Researcher: The target is a C40 family peptidase from Ilumatobacter sp., or possibly one domain of it: MPTGLATLAVAGVVLAVPEAGADAARRTESPSIAFEADAAVDALERWTETANPLDYVRYVQLRDETAALTEADLELDRNSLRVVWAEAPIEKQQVVLNAVSQLGVPYEYLASEPGVGFDCSGLTIWAFERAGVEIPRVSRDQIAAAEATDRESAEPGDLVYYPGHISLYLGVDTMIHAPNSGSNVRIAPLPDRSLRFGDAAVTALDTEPSLMDRALAVAK

The starting minibinder is: MEEEEEEKKIFSLFLQYMLLMRRRFLSRYGNDSDDGDSDSDKDDMKTIIRADYRRLLASYKARFPGLAGLYREIDEIFESFIRSL

Modelled complex:
Amino acid sequence: MPTGLATLAVAGVVLAVPEAGADAARRTESPSIAFEADAAVDALERWTETANPLDYVRYVQLRDETAALTEADLELDRNSLRVVWAEAPIEKQQVVLNAVSQLGVPYEYLASEPGVGFDCSGLTIWAFERAGVEIPRVSRDQIAAAEATDRESAEPGDLVYYPGHISLYLGVDTMIHAPNSGSNVRIAPLPDRSLRFGDAAVTALDTEPSLMDRALAVAK
Amino acid sequence: MEEEEEEKKIFSLFLQYMLLMRRRFLSRYGNDSDDGDSDSDKDDMKTIIRADYRRLLASYKARFPGLAGLYREIDEIFESFIRSL
Repeated sequence: MPTGLATLAVAGVVLAVPEAGADAARRTESPSIAFEADAAVDALERWTETANPLDYVRYVQLRDETAALTEADLELDRNSLRVVWAEAPIEKQQVVLNAVSQLGVPYEYLASEPGVGFDCSGLTIWAFERAGVEIPRVSRDQIAAAEATDRESAEPGDLVYYPGHISLYLGVDTMIHAPNSGSNVRIAPLPDRSLRFGDAAVTALDTEPSLMDRALAVAK
Repeated sequence: MEEEEEEKKIFSLFLQYMLLMRRRFLSRYGNDSDDGDSDSDKDDMKTIIRADYRRLLASYKARFPGLAGLYREIDEIFESFIRSL
């Protein structure tokens, strides 16, 4: 049984209506983080098709608003995620936003289906595949195939691994993951334990054009 | 001949990009009386603009590698632009 959110939500899960109601109210009355991330991904894909700089500006605006909403939700310093997301390679920005667009999707063992369900490595593999990057299905293999990096050098979109689990680094000591049965895709601080970090975007196949290459090809 | 028209298009696109970024920056920061937090926000925004500019320029350098003079000129304009903020 998942107990992280449920520890506060165990006190509030029987009374979870207030906290669930608050989350539902935010989703029904204002843009949710997942909604903004999905809009950002759509704008990035549109720019890939059009190569129009105005579509790129739209993407940047939506990416920055997604980061700002996430900063506010996590009570992080203003611009802290926004800056590190902007500085990340574009493929990693896409990976981050793909994963963030799935906030709230239930954990499902062996699943990798957007909007329906993910297990931990199912979320990461889907987020990378949508960005044009193939990675292994199993978490242990994902981190093994990635280019090892360390916590100080980790960028948004890098893999974060400990035995039995994998997640995506968002920057500023935060991650997004599909944690376990009975829970949903969620953002959380990095756990206080030994972690491995890996850059999976560096291993992209040479025969796969980058998102930017595809966008410029369409401009012709 | 066709290459000169392509250079003009690329140059125009980067000018449009910079003008749009300038407008967004000034709309947010241009007329406000600022405290110390606002100065930090401006620096963060300039960092974001530089990161996005470098990425956009790098994509064009990869696509059109024979235009080093053009990209140098665009860089000079960009540096003037970012300093004007």

Modeller: All structures and binding effects here are predicted by computation, not measured.

Researcher: The first candidate has D52N, in the binder's second helix. How does it fare?

Modeller: It ranks worse, so the baseline stays. Binder D52 hydrogen-bonds to target Y56, lies against Y56 and V60, and forms a salt bridge with target R63. Asparagine has a similar shape but no charge, so losing that bridge is a plausible cause. The candidate can't be placed reliably, which leaves its contacts unknown.

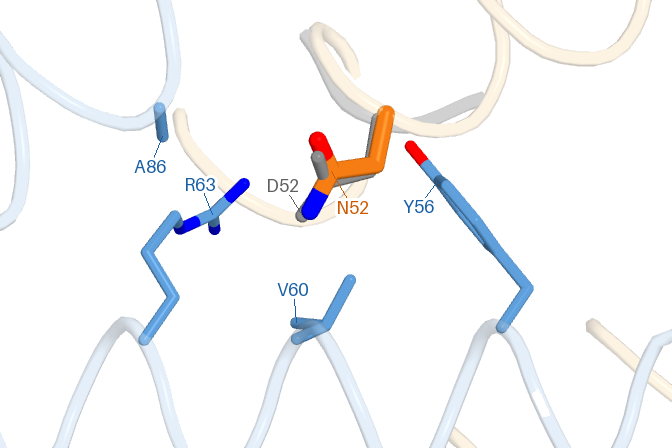
D52N laid onto the earlier design's pose, with the old side chain gray, the new one orange, and target Y56, V60, R63 and A86 blue. These views use one predicted model apiece and draw its polar contacts as dashes; the description keeps to bonds found in a majority of the models.

Researcher: What about D37R, earlier in that helix?

Modeller: The modelled interaction gets stronger, and this becomes the baseline. Binder D37 only grazes target R78, and the new arginine puts a positive charge near that positive residue. That would normally be unfavorable, so the contacts don't explain the gain.

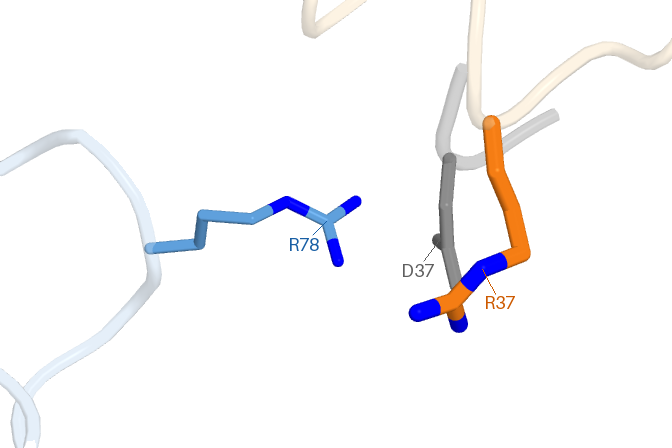
D37R beside target R78.

Researcher: And D52E, which keeps the negative charge?

Modeller: It ranks far lower, with no dependable placement on the target. Glutamate reaches one carbon farther than aspartate. I infer that charge alone is not enough, and that the acid must sit at the right distance to meet target Y56 and R63 together.

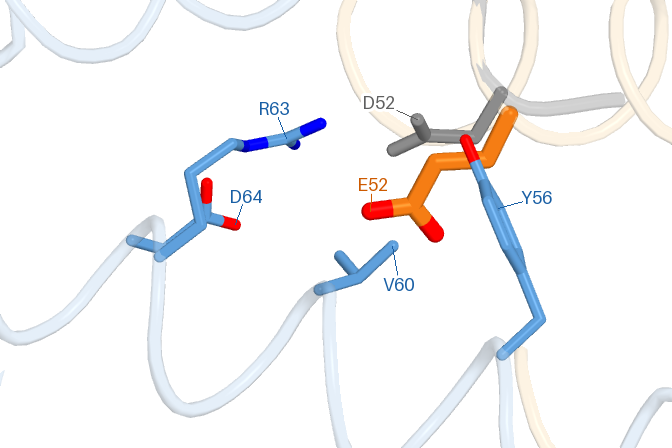
D52E overlaid on the earlier pose, with target Y56, V60, R63 and D64.

Researcher: What does D52N do now that the binder carries R37?

Modeller: Against this baseline it ranks far worse. Again the binding position is uncertain, and the arginine at binder position 37 evidently doesn't compensate for giving up the aspartate that pairs with target R63.

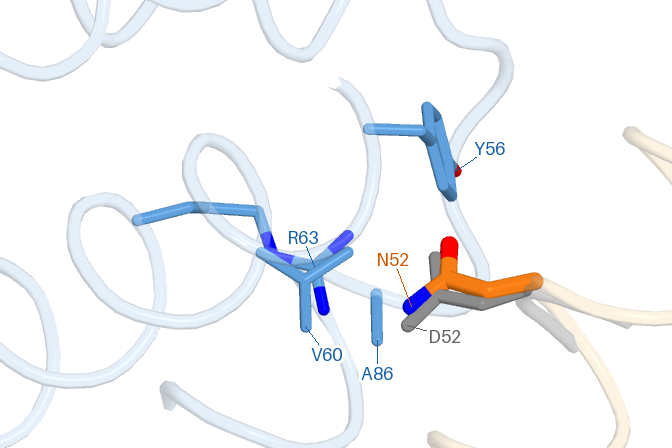
D52N overlaid on the earlier pose, with target Y56, V60, R63 and A86.

Researcher: How does L20M do, in the binder's first helix?

Modeller: The ranking is essentially unchanged, and we keep leucine. In the baseline it rests against target L54, while methionine rests against target V57. One hydrophobic contact seems to replace another of similar worth.

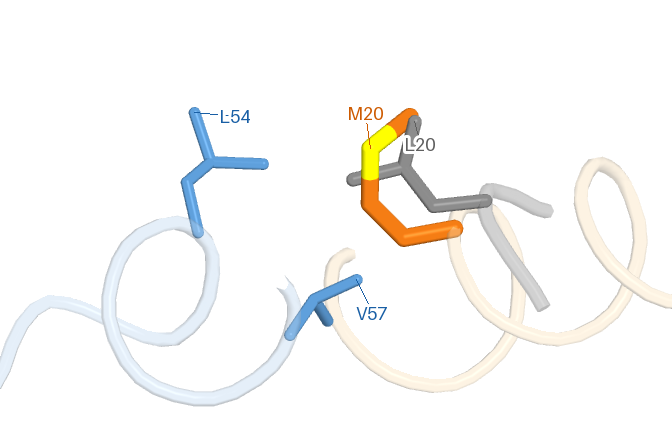
L20M with target L54 and V57.

Researcher: What happens with I48K, in the second helix?

Modeller: The modelled interaction gets much weaker. Binder I48 nestles against target R82, V83 and A86. Lysine would bring a positive charge onto a partly nonpolar patch beside an arginine, which probably suits it poorly. That remains an inference, since no trustworthy arrangement emerges for this candidate.

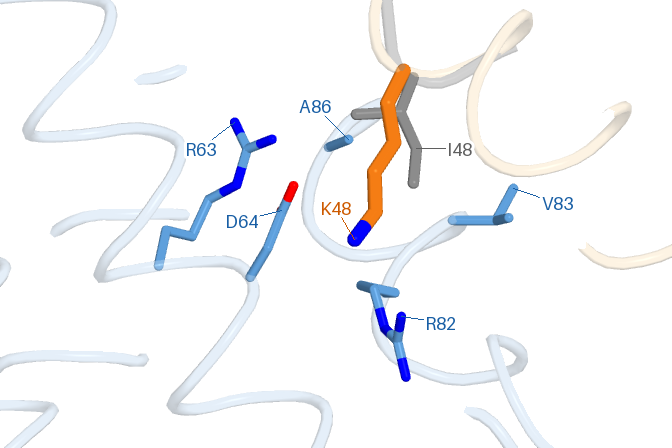
I48K overlaid on the earlier pose, with target R63, D64, R82, V83 and A86.

Researcher: Binder R55 is in that helix too. What does R55E do?

Modeller: It ranks far lower. The arginine hydrogen-bonds to target Y56 and to the backbone of A86 and A88, and lies along Y56, I90 and M212. It is also near target R63, so reversing its charge might look attractive. But glutamate is shorter and cannot donate hydrogen bonds to backbone carbonyls, which may be why the complex is no longer predicted with confidence.

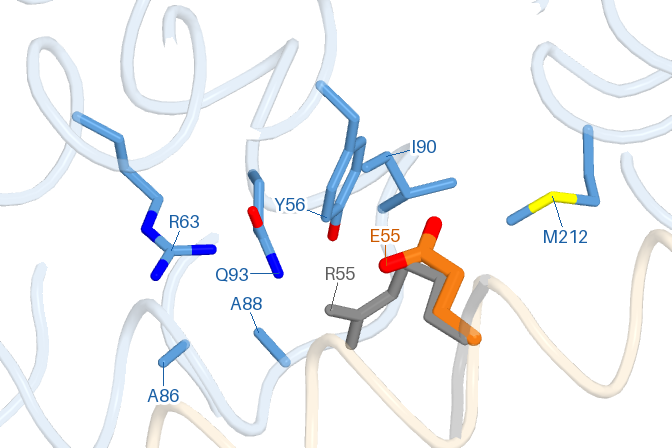
R55E overlaid on the earlier pose, with target Y56, R63, A86, A88, I90, Q93 and M212.

Researcher: Back at binder position 52, what about D52Q?

Modeller: That ranks far worse, again without a reliable placement. Glutamine is both longer than aspartate and neutral. Taken with the asparagine and glutamate candidates, it suggests that the site by target Y56 and R63 favors short reach and negative charge together.

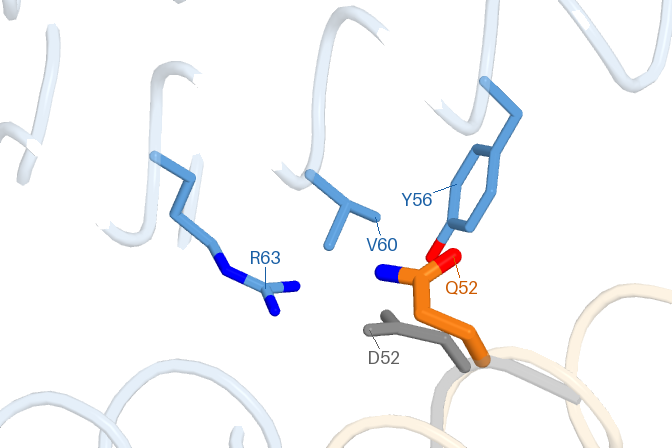
D52Q overlaid on the earlier pose, with target Y56, V60 and R63.

Researcher: And K9E, near the start of the first helix?

Modeller: It ranks about level, so lysine stays. Binder K9 just brushes target K220, and glutamate just brushes target A219. With so little contact either way, the charge here seems to matter little.

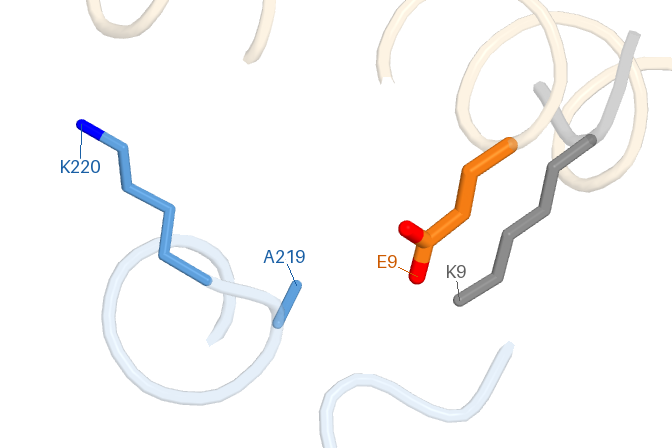
K9E with target A219 and K220.

Researcher: One turn along that helix, how does L13F fare?

Modeller: The modelled interaction gets much stronger, and this is the new baseline. Binder L13 touches target P53 in the starting design, but has no consistent contact once R37 is present. Phenylalanine settles against P53. Aromatic rings often stack well on proline, and the larger side chain probably bridges a gap that leucine spans poorly.

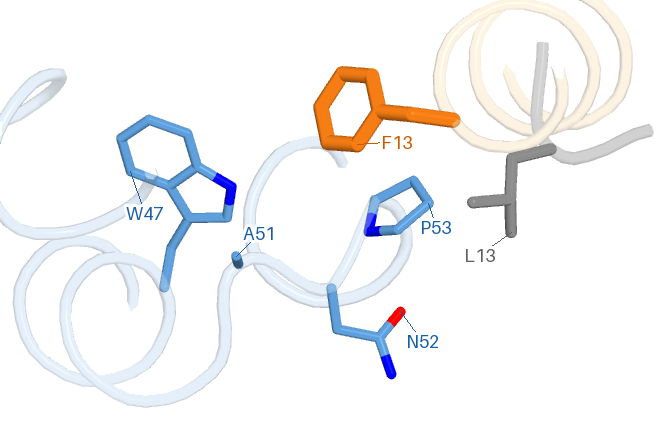
L13F with target W47, A51, N52 and P53.

Researcher: What about L56A, in the binder's second helix?

Modeller: This candidate ranks far lower. Binder L56 fits against target W47, Y56 and M212, whereas alanine only skims the last two. Binder D52 also trades its side-chain hydrogen bond to target Y56 for one involving backbone. Elsewhere, binder K9 gains a hydrogen bond to the backbone of target K220, and binder R37 replaces R28 near target R78. The likeliest cause of the drop is the space left unfilled in a hydrophobic patch.

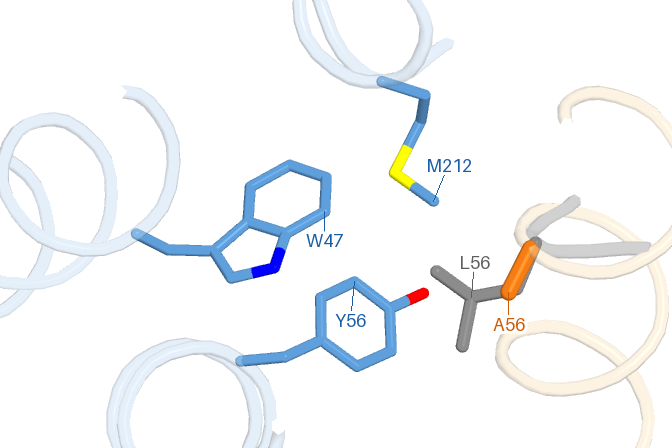
L56A with target W47, Y56 and M212.

Researcher: And the longer side chain of L56K?

Modeller: It also ranks far worse, and its position on the target is unresolved. Lysine has length, but would put a charge among target W47, Y56 and M212. Together with alanine, this points to a need for nonpolar bulk.

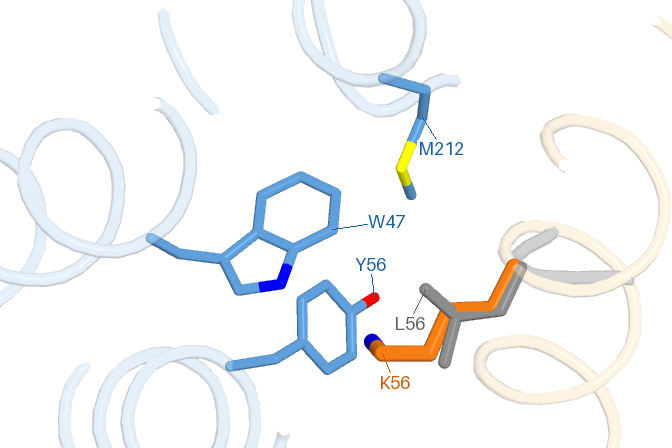
L56K overlaid on the earlier pose, with target W47, Y56 and M212.

Researcher: What does F13Q do in the first helix?

Modeller: The modelled interaction gets much weaker. Glutamine still touches target P53, and binder K9 picks up a hydrogen bond to the backbone of target A219. Merely reaching the proline therefore seems insufficient. A flexible, polar amide is probably a poor substitute for a broad aromatic face.

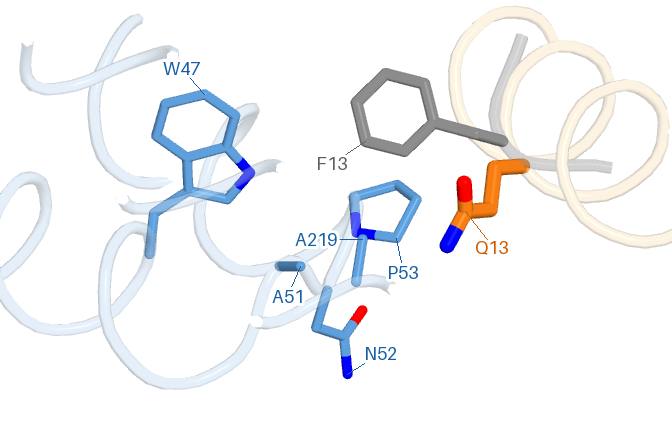
F13Q with target W47, A51, N52, P53 and A219.

Researcher: How about A62K, toward the end of the second helix?

Modeller: It ranks higher and becomes the baseline. Binder A62 has no lasting contact with the target, but lysine reaches target D213 and forms a salt bridge. That added charge pair is the likely source of the gain.

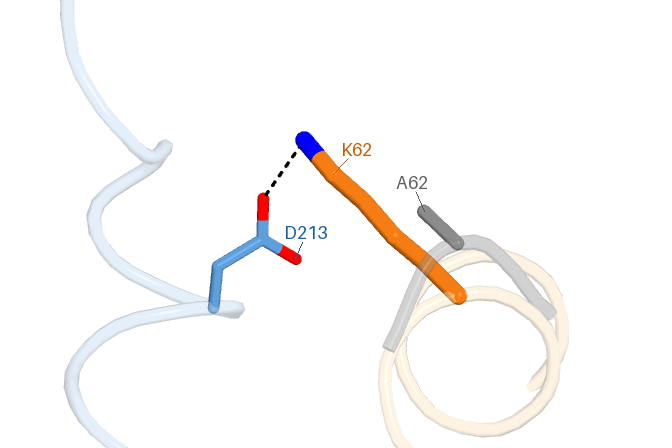
A62K with target D213.

Researcher: And R55N, in the same helix?

Modeller: It ranks lower, so arginine stays. Asparagine keeps the hydrogen bonds to the backbone of target A86 and A88 and removes the like charge near target R63. However, it loses contact with target I90 and M212, and binder M21 comes away from target V60. Arginine's long side chain seems to contribute packing as well as hydrogen bonds.

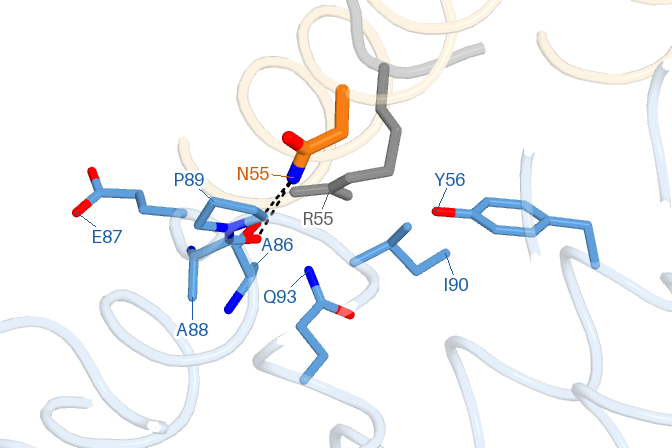
R55N with target Y56, A86, E87, A88, P89, I90 and Q93.

Researcher: Which design comes out best overall?

Modeller: The one carrying D37R, L13F and A62K. It ranks far better than the start, and its interface is predicted with confidence. Its sequence is: MEEEEEEKKIFSFFLQYMLLMRRRFLSRYGNDSDDGRSDSDKDDMKTIIRADYRRLLASYKKRFPGLAGLYREIDEIFESFIRSL

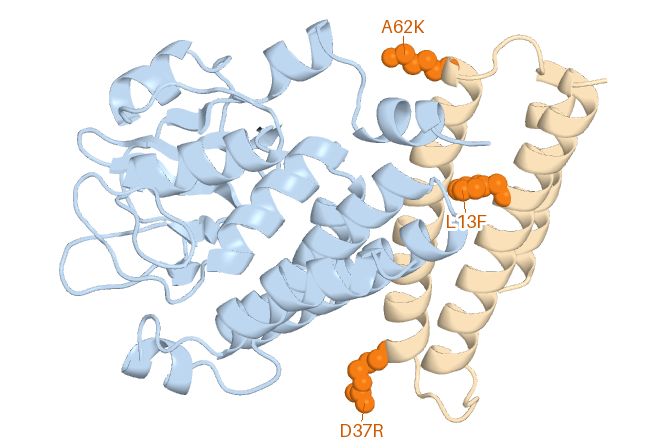
The final complex, with the target pale blue, the binder pale orange and the side chains that differ from the start as orange spheres.

Researcher: What does this target want from a binder?

Modeller: The predictions favor a second helix that mixes close packing with well-placed polar groups. That means aspartate at binder position 52 for target Y56 and R63, and arginine at 55 for the backbone of target A86 and A88 and the side chains of I90 and M212. Around them, they favor nonpolar bulk: binder I48 against target R82, V83 and A86, and binder L56 against target W47, Y56 and M212. Lysine at binder position 62 adds a salt bridge to target D213.

On the first helix, they favor an aromatic ring at position 13, which meets both target P53 and W47 in the final design. Binder position 20 accepts leucine or methionine, and position 9 either charge. Arginine is preferred to aspartate at binder position 37, though it has no steady contact in the final complex.

The changes to avoid in the binder are neutralizing or lengthening D52, shortening R55 or reversing its charge, putting lysine at 48 or 56, shrinking L56, and replacing the ring of F13 with a polar side chain.